# Reshaping a nanobody against an HNH endonuclease family protein

The target, an HNH endonuclease family protein from an unclassified Curtobacterium: MLSGTLVSPYTGATIDFVRGNTTSTLVQIDHVVALENAWRTGAQQLSQREREALANDPENLFAVDGHSNSQKRSGDAATWLPADKAFRCTYVEHQVSVKSSYRLWVTPAERDAMTRILRNC

The starting nanobody: QVQLQESGGGLVQAGGSLRLSCAASGGTSDLLAMAWFRQAPGKAREFAAGIIVYSGRTDYEDSVKGRFTISRDNAKNTMYLQMNSLKPEDTAVYYCAAVELGLHLNLSFEDDYDYWGKGTQVTVSS

Backbone model:
Amino acid sequence: MLSGTLVSPYTGATIDFVRGNTTSTLVQIDHVVALENAWRTGAQQLSQREREALANDPENLFAVDGHSNSQKRSGDAATWLPADKAFRCTYVEHQVSVKSSYRLWVTPAERDAMTRILRNC
Amino acid sequence: QVQLQESGGGLVQAGGSLRLSCAASGGTSDLLAMAWFRQAPGKAREFAAGIIVYSGRTDYEDSVKGRFTISRDNAKNTMYLQMNSLKPEDTAVYYCAAVELGLHLNLSFEDDYDYWGKGTQVTVSS
Repeated sequence: MLSGTLVSPYTGATIDFVRGNTTSTLVQIDHVVALENAWRTGAQQLSQREREALANDPENLFAVDGHSNSQKRSGDAATWLPADKAFRCTYVEHQVSVKSSYRLWVTPAERDAMTRILRNC
Repeated sequence: QVQLQESGGGLVQAGGSLRLSCAASGGTSDLLAMAWFRQAPGKAREFAAGIIVYSGRTDYEDSVKGRFTISRDNAKNTMYLQMNSLKPEDTAVYYCAAVELGLHLNLSFEDDYDYWGKGTQVTVSS
């Protein structure tokens, strides 16, 4: 039986979990750059090996609270941001880093949202 | 309106050094990336070095790595390019470029830059 404690970076709140029906959905793995967004912003041009690397890259994976992950789904910075405002700089910096590493681009709306966050970091 | 002004160009012997400056004015608090591009006679303009304002991360064209150093003084809104061990093939007009955030997230991608200086000539004699 596995159990643990997570401070979700998206909320700053602590989650205590035990593997089981109810608690197993409290902690989820989020792709910080969602794979659907990556597909639309350049991952179609990558090899299959590169797309697999993107999906499994630790820089693109956060363990987070299930509620935030459900709200985010495949959202980008223009459609969803962490509730914990103190984490937003780190969140957007990760998105830029991952997208840059895999030669992805941003949409104009995504760029504008990221810029609003980054100018104050 | 953001304006960029280069200075520090000139004539120098091979092996010598120069320091270029790019002063930014007018609405500069939104700039998140800056770069130097250069254009040698008869050639396309090419990336030399770039810097991310908020992190200080830098990138360099392979031919200048180890010889050129890009830096920025945030208080003065001024970017610098220290060029050491200069070679005749470094002869070019050097342009300062800047942008809020580029759509391609790549410092070397010329089309992402919105603001450009007029350029400063660097001539390296043999």

The site combines a helical surface, including target Glu93, Val96, Ser100, Arg111 and Met114, with a loop around target Val106. The nanobody's third binding loop, CDR3, lays Leu101, Leu103 and Leu105 across it. In CDR2, Tyr54 rests against target Glu93 and Leu118. In CDR1, Leu32 meets target Thr115 and Leu118, while Asp30 forms a salt bridge with target Arg119.

Numbering is sequential along each chain, without an antibody scheme. Every structure and effect described here is computed rather than measured. Each mutant is compared with the baseline, the best design up to that point.

## 1. p.Tyr54Arg + p.Val99Arg

How does this mutant stack up against the starting nanobody on binding?

Prediction: Far ahead of it, and it becomes the baseline.

Like the tyrosine, Arg54 lies against target Glu93, but its positive charge adds a salt bridge. It also hydrogen-bonds to the backbone of target Leu118. Elsewhere, binder Arg57 gains a hydrogen bond to target Ser101, while binder Leu32 loses its packing and Leu105 leaves target Val106. Binder position 99 makes no steady contact before or after. Charge pairing is a plausible explanation, though neither replacement is tested alone.

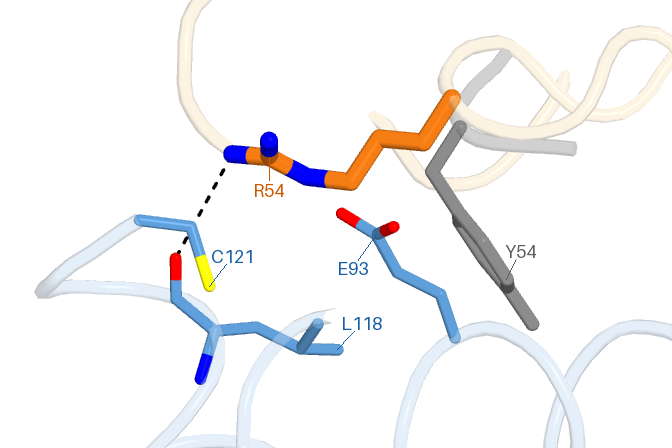
The p.Tyr54Arg replacement, with the old binder laid onto the new pose: old side chain gray, new one orange, and target Glu93, Leu118 and Cys121 blue. Throughout, dashed lines are the polar contacts of just the one model drawn; only those that persist from model to model count as bonds in the text.

## 2. p.Ile52Trp + p.Gly102Gln + p.Leu103Tyr

Is there any binding penalty from these replacements?

Prediction: Yes, a large one.

In the baseline, Ile52 touches target Ser97, and Gly102 grazes target Val106 and Arg111. Binder Leu103 sits against target Val106, Pro108 and Arg111, pairing backbones with Val106. Every replacement adds bulk, so crowding is possible, but the mutant cannot be placed reliably enough to tell.

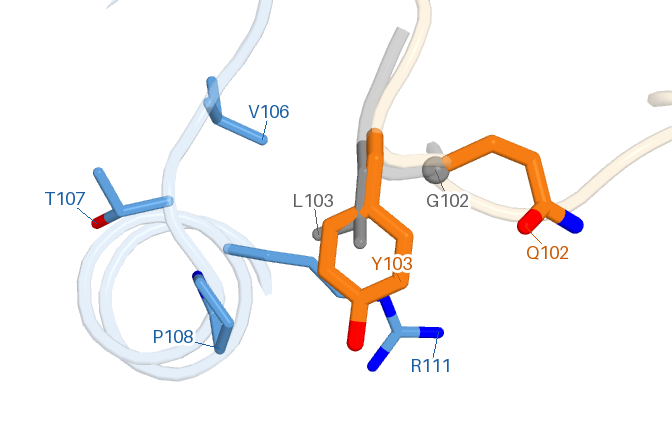
The p.Leu103Tyr + p.Gly102Gln replacements beside target Val106, Pro108 and Arg111.

## 3. p.Arg54Ser + p.Leu101His + p.His104Tyr

Does this mutant bind less well than the baseline?

Prediction: Yes, much less well.

Serine cannot reproduce Arg54's salt bridge to target Glu93, and histidine brings a polar ring where Leu101 meets target Arg111 and Met114. Binder His104 only brushes target Leu104 and Trp105 to begin with. No dependable arrangement emerges, so the cause stays open.

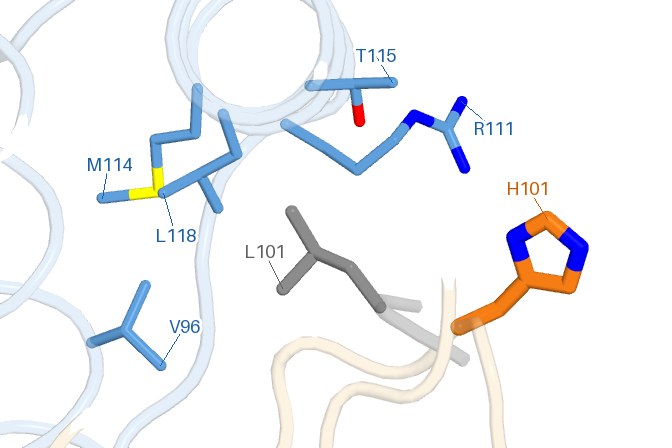
The p.Leu101His replacement, laid onto the baseline pose near target Arg111, Met114 and Thr115.

## 4. p.Ser55Thr + p.Leu105Arg

Up, down or flat: where does binding go with this pair?

Prediction: Sharply down.

Binder Ser55 hardly reaches target Ser97. Binder Leu105 is far more involved, nestling against target Lys99 and Ser100 while its backbone hydrogen-bonds to Ser100 and the backbone of target Leu104. A long, charged arginine may fit poorly there, although the mutant's placement is uncertain and the threonine could contribute.

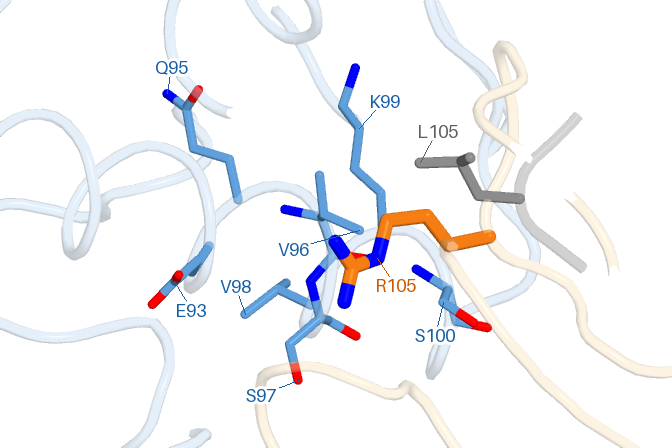
The p.Leu105Arg replacement, overlaid on the baseline pose beside target Val96, Lys99 and Ser100.

## 5. p.Asp30Leu + p.Leu101Lys + p.Asn106Ser

Is this combination likely to make the nanobody stickier toward the target?

Prediction: No, likely far less sticky.

In this baseline, Asp30 only skims target Arg119, and Asn106 leans on target Arg103. Lysine in place of binder Leu101 would bring a positive charge near target Arg111. Repulsion is a reasonable guess, but there is no trustworthy structure to check it against.

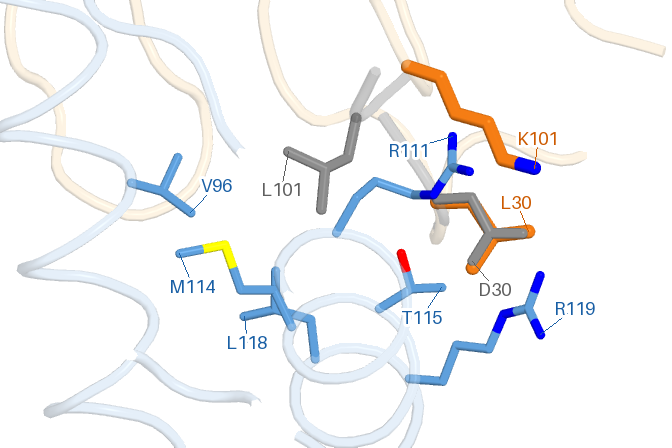
The p.Leu101Lys + p.Asp30Leu replacements, laid onto the baseline pose near target Arg111, Met114 and Arg119.

## 6. p.Leu105Ile

How does isoleucine here compare with the baseline on binding?

Prediction: Far behind it.

Ile105 keeps the contacts with target Lys99 and Ser100 and even adds target Val96, but the backbone hydrogen bond to target Leu104 disappears. Isoleucine branches closer to the main chain than leucine does, which may disturb that pairing. Matching size and greasiness is apparently not enough.

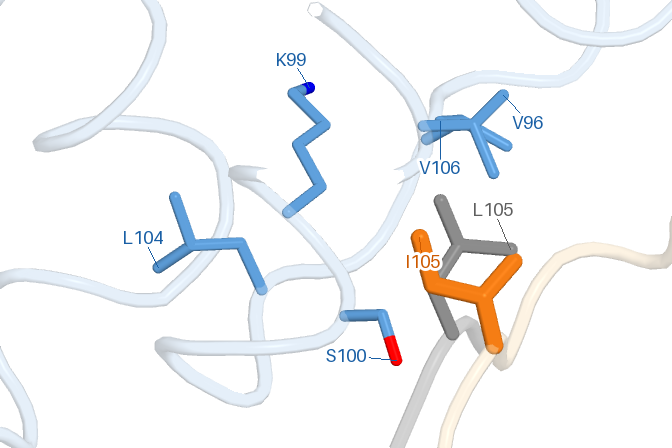
The p.Leu105Ile replacement among target Val96, Lys99, Ser100 and Leu104.

## 7. p.Arg57Asn

Does this CDR2 replacement carry any binding penalty?

Prediction: None to speak of, and no bonus either. The baseline keeps Arg57.

The arginine forms salt bridges with target Asp57 and Glu59, rests on target Ser97 and Ser101, and hydrogen-bonds to Ser101. Asparagine retains only the hydrogen bond. These salt bridges may offer little net benefit, as often happens when water can satisfy the charges equally well.

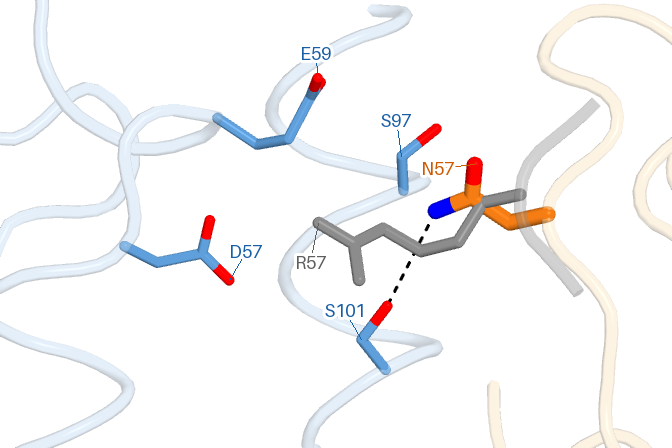
The p.Arg57Asn replacement near target Asp57, Glu59, Ser97 and Ser101.

## 8. p.Leu101Val

Does the valine mutant bind more weakly than the baseline?

Prediction: Yes, far more weakly.

Leucine reaches target Arg111 and Met114, whereas the shorter valine reaches only Arg111. New contacts from binder Leu32 to target Val96 and from binder Leu105 to target Val106 do not compensate. This single replacement suggests that reaching the hydrophobic methionine matters.

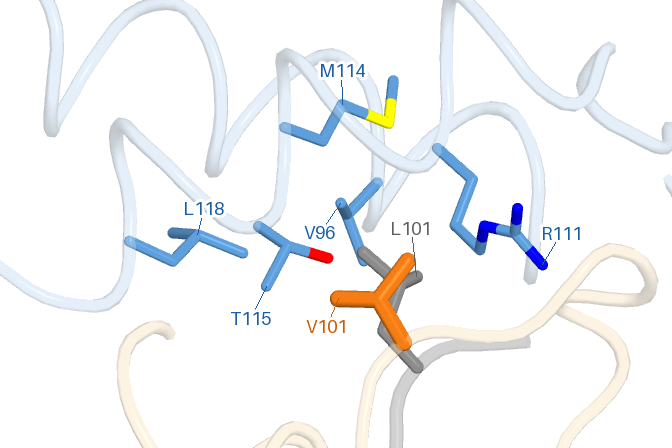
The p.Leu101Val replacement facing target Arg111, Met114 and Thr115.

## 9. p.Leu105Asn

Is binding up, down or flat with asparagine here?

Prediction: Down, by a wide margin.

Asparagine branches at the same point as leucine, but offers a polar amide where the baseline presses hydrocarbon against target Lys99 and Ser100. Its contacts cannot be assigned reliably. Together with mutant 6, this suggests that the position needs both leucine's shape and its nonpolar character.

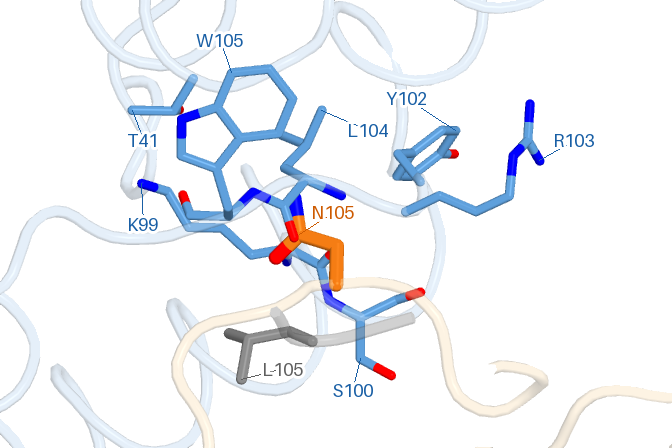
The p.Leu105Asn replacement, overlaid on the baseline pose near target Lys99, Ser100 and Leu104.

## 10. p.Ile52Leu

Is this replacement likely to make the nanobody stickier?

Prediction: Yes, likely stickier. Leu52 joins Arg54 and Arg99 in the baseline.

Isoleucine lies against target Ser97, and leucine keeps that contact while extending to target Val96. Moving a methyl branch outward seems to give CDR2 a better hydrophobic fit against the helix.

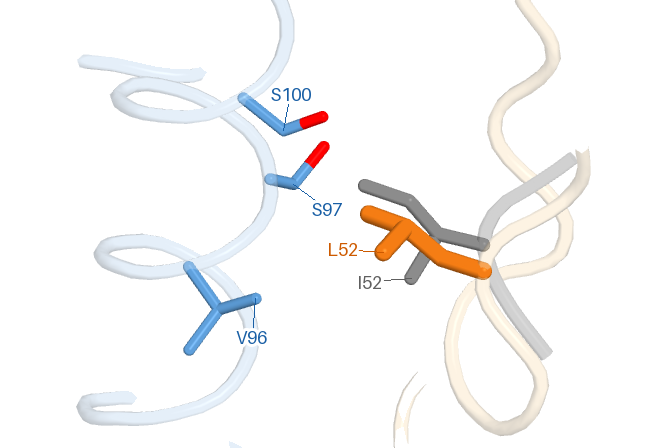
The p.Ile52Leu replacement beside target Val96, Ser97 and Ser100.

## 11. p.Asp30Leu + p.Arg54Ile + p.Leu103His

Where does this mutant stand against the updated baseline on binding?

Prediction: Far behind it.

The baseline's salt bridges, from Asp30 to target Arg119 and from Arg54 to target Glu93, give way to simple packing. Binder His103 preserves the backbone pairing with target Val106 but trades target Pro108 and Arg111 for Trp105. Binder Leu52 also loses target Val96, Leu101 loses target Thr115, and Leu105 loses its backbone bond to target Leu104. No single replacement can be blamed.

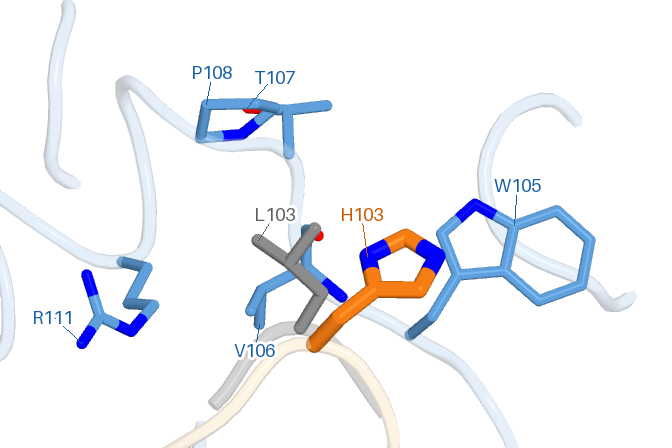
The p.Leu103His replacement with target Trp105, Val106, Pro108 and Arg111.

## 12. p.Leu103Thr + p.Leu105Val

Any binding penalty from this CDR3 pair?

Prediction: Yes, a heavy one.

Thr103 holds on to target Val106 and Pro108 but loses target Arg111. Val105 stays on the helix, yet gives up target Val106 and the backbone bond to target Leu104. Binder Leu101 also slips off target Thr115. Both new side chains are shorter than leucine and branch earlier, which may compromise reach and loop shape together.

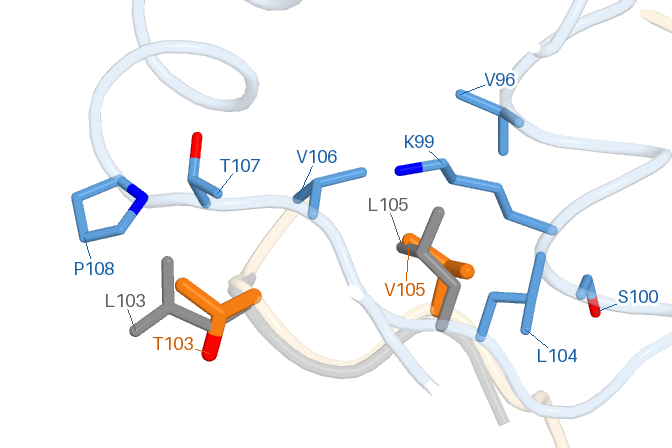
The p.Leu105Val + p.Leu103Thr replacements near target Ser100, Leu104, Val106 and Pro108.

## 13. p.Leu101Ile + p.Gly102Arg

Does this mutant hold the target less well than the baseline does?

Prediction: Yes, much less well.

Baseline Leu101 now fits against target Arg111, Met114 and Thr115. Isoleucine changes that shape, while arginine at binder position 102 adds bulk and positive charge near target Arg111. Either could hurt, and the modelled complex is too uncertain to separate them.

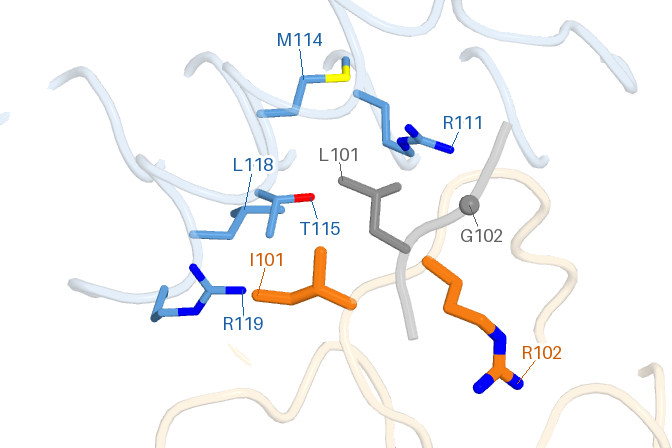
The p.Leu101Ile + p.Gly102Arg replacements beside target Arg111, Met114 and Thr115.

## 14. p.Leu101His + p.Gly102Met + p.His104Val

Does binding rise, fall or stay flat after these replacements?

Prediction: It falls steeply.

Binder Gly102 and His104 make only glancing contact, so losing Leu101's hydrophobic fit against target Met114 is a tempting explanation. However, glycine also permits backbone turns that methionine disfavors. With no convincing placement for the mutant, both ideas remain conjecture.

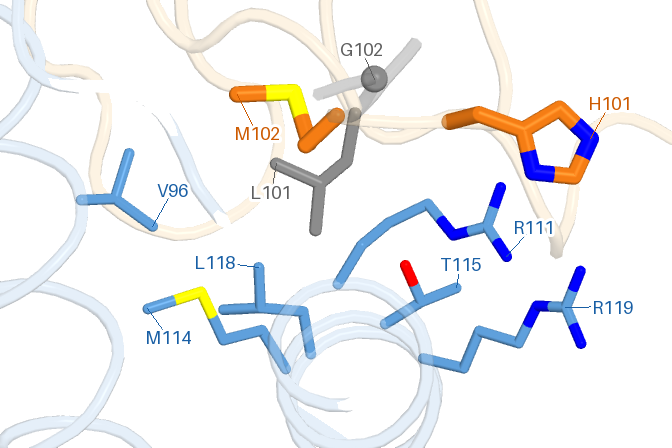
The p.Leu101His + p.Gly102Met replacements near target Arg111, Met114 and Leu118.

## 15. p.Arg54Lys + p.Gly102Asn

Should we expect a stickier nanobody from this pair?

Prediction: No, likely a much less sticky one.

Lys54 remains positive and still touches target Glu93, but loses the salt bridge and arginine's contact with target Cys121. Asn102, like glycine, scarcely meets the target, and binder Leu105 loses its backbone bond to target Leu104. Arginine's broad charged tip, glycine's flexibility or both may be important.

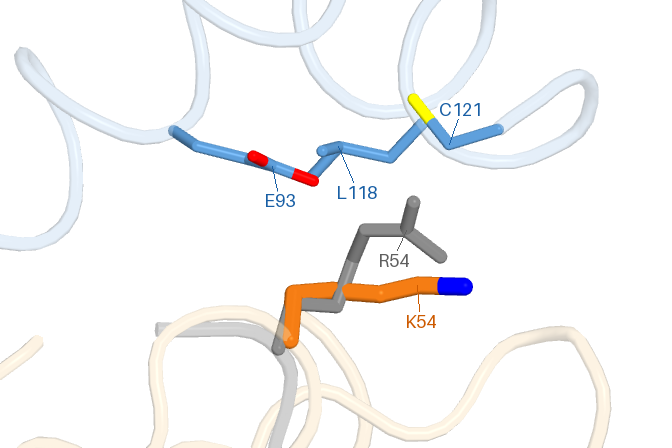
The p.Arg54Lys replacement with target Glu93, Leu118 and Cys121.

## 16. p.Asp30Glu + p.Arg57Lys + p.Asn106Ala

How does this combination stack up against the baseline on binding?

Prediction: Ahead of it. All three replacements enter the baseline.

Glu30 only grazes target Arg119, where aspartate makes a salt bridge. Lys57 keeps the salt bridge to target Glu59 but lets go of target Ser101. Ala106 rests on target Arg103, just as asparagine does. These contacts do not explain the gain.

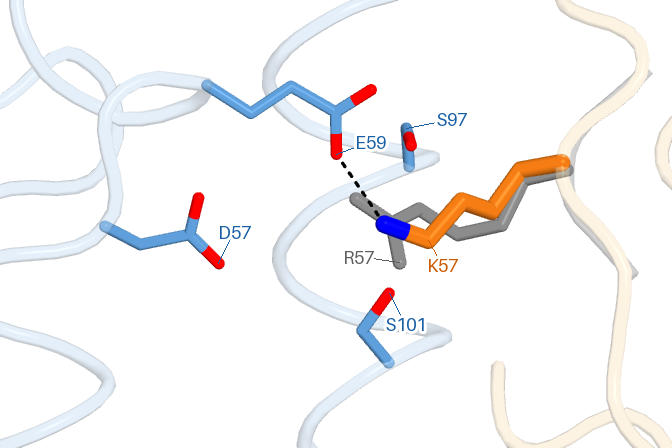
The p.Arg57Lys replacement near target Asp57, Glu59 and Ser101.

## 17. p.Gly102Glu + p.Ala106Glu

Is there a binding penalty for these glutamates?

Prediction: Yes, a penalty, so the baseline stands.

Glu102 turns glycine's faint contact with target Arg111 into a salt bridge, Glu106 still lies against target Arg103, and binder Leu103 gains packing with target Val106. However, binder Leu105 loses its backbone bond to target Leu104. The added charge pair may not repay a disturbance in how the loop sits.

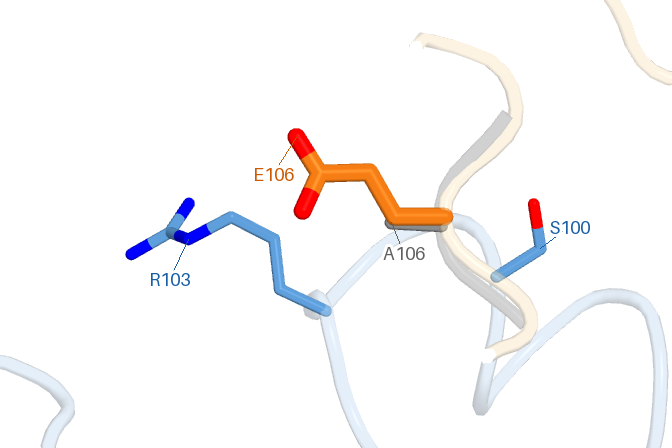
The p.Ala106Glu replacement beside target Ser100 and Arg103.

## The resulting design

Mutant 16 is the best overall, with a confidently modelled interface and far better predicted binding than the start. It carries p.Asp30Glu + p.Ile52Leu + p.Tyr54Arg + p.Arg57Lys + p.Val99Arg + p.Asn106Ala.

Its sequence: QVQLQESGGGLVQAGGSLRLSCAASGGTSELLAMAWFRQAPGKAREFAAGILVRSGKTDYEDSVKGRFTISRDNAKNTMYLQMNSLKPEDTAVYYCAARELGLHLALSFEDDYDYWGKGTQVTVSS

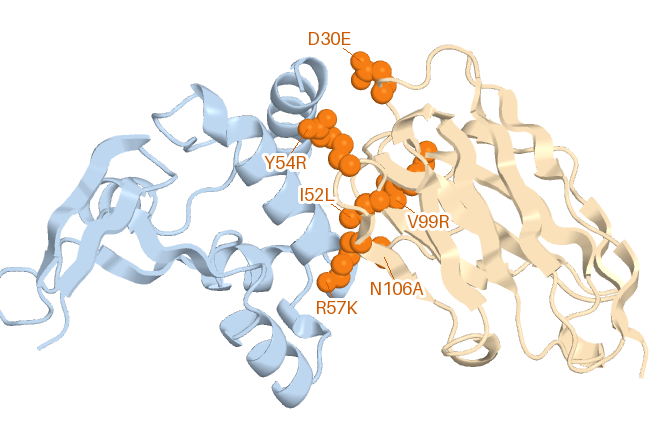
The whole final complex, with the target pale blue, the binder pale orange and side chains that differ from the start as orange spheres.

## What this target wants from a binder

The predictions favor a CDR3 built around leucines. Binder Leu101 covers target Arg111, Met114 and Thr115. Binder Leu103 meets target Pro108 and Arg111 while pairing backbones with target Val106. Binder Leu105 lies against target Lys99, Ser100 and Val106 while pairing backbones with target Leu104. Single replacements support leucine at 101 and 105, whereas the case for Leu103 and Gly102 rests on combined changes.

In CDR2, the predictions favor Leu52 against target Val96 and Ser97, and Arg54 paired with target Glu93, although position 54 never changes alone. Binder position 57 is more forgiving: asparagine does about as well as arginine, and the final lysine pairs with target Glu59. A small alanine at binder position 106 suffices against target Arg103.

The changes to avoid, by these predictions, are shorter, earlier-branching or polar substitutes for the CDR3 leucines, and probably any side chain at position 102. Preserving the backbone pairing with target Leu104 looks more valuable than adding a salt bridge, since its loss repeatedly accompanies weaker predicted binding.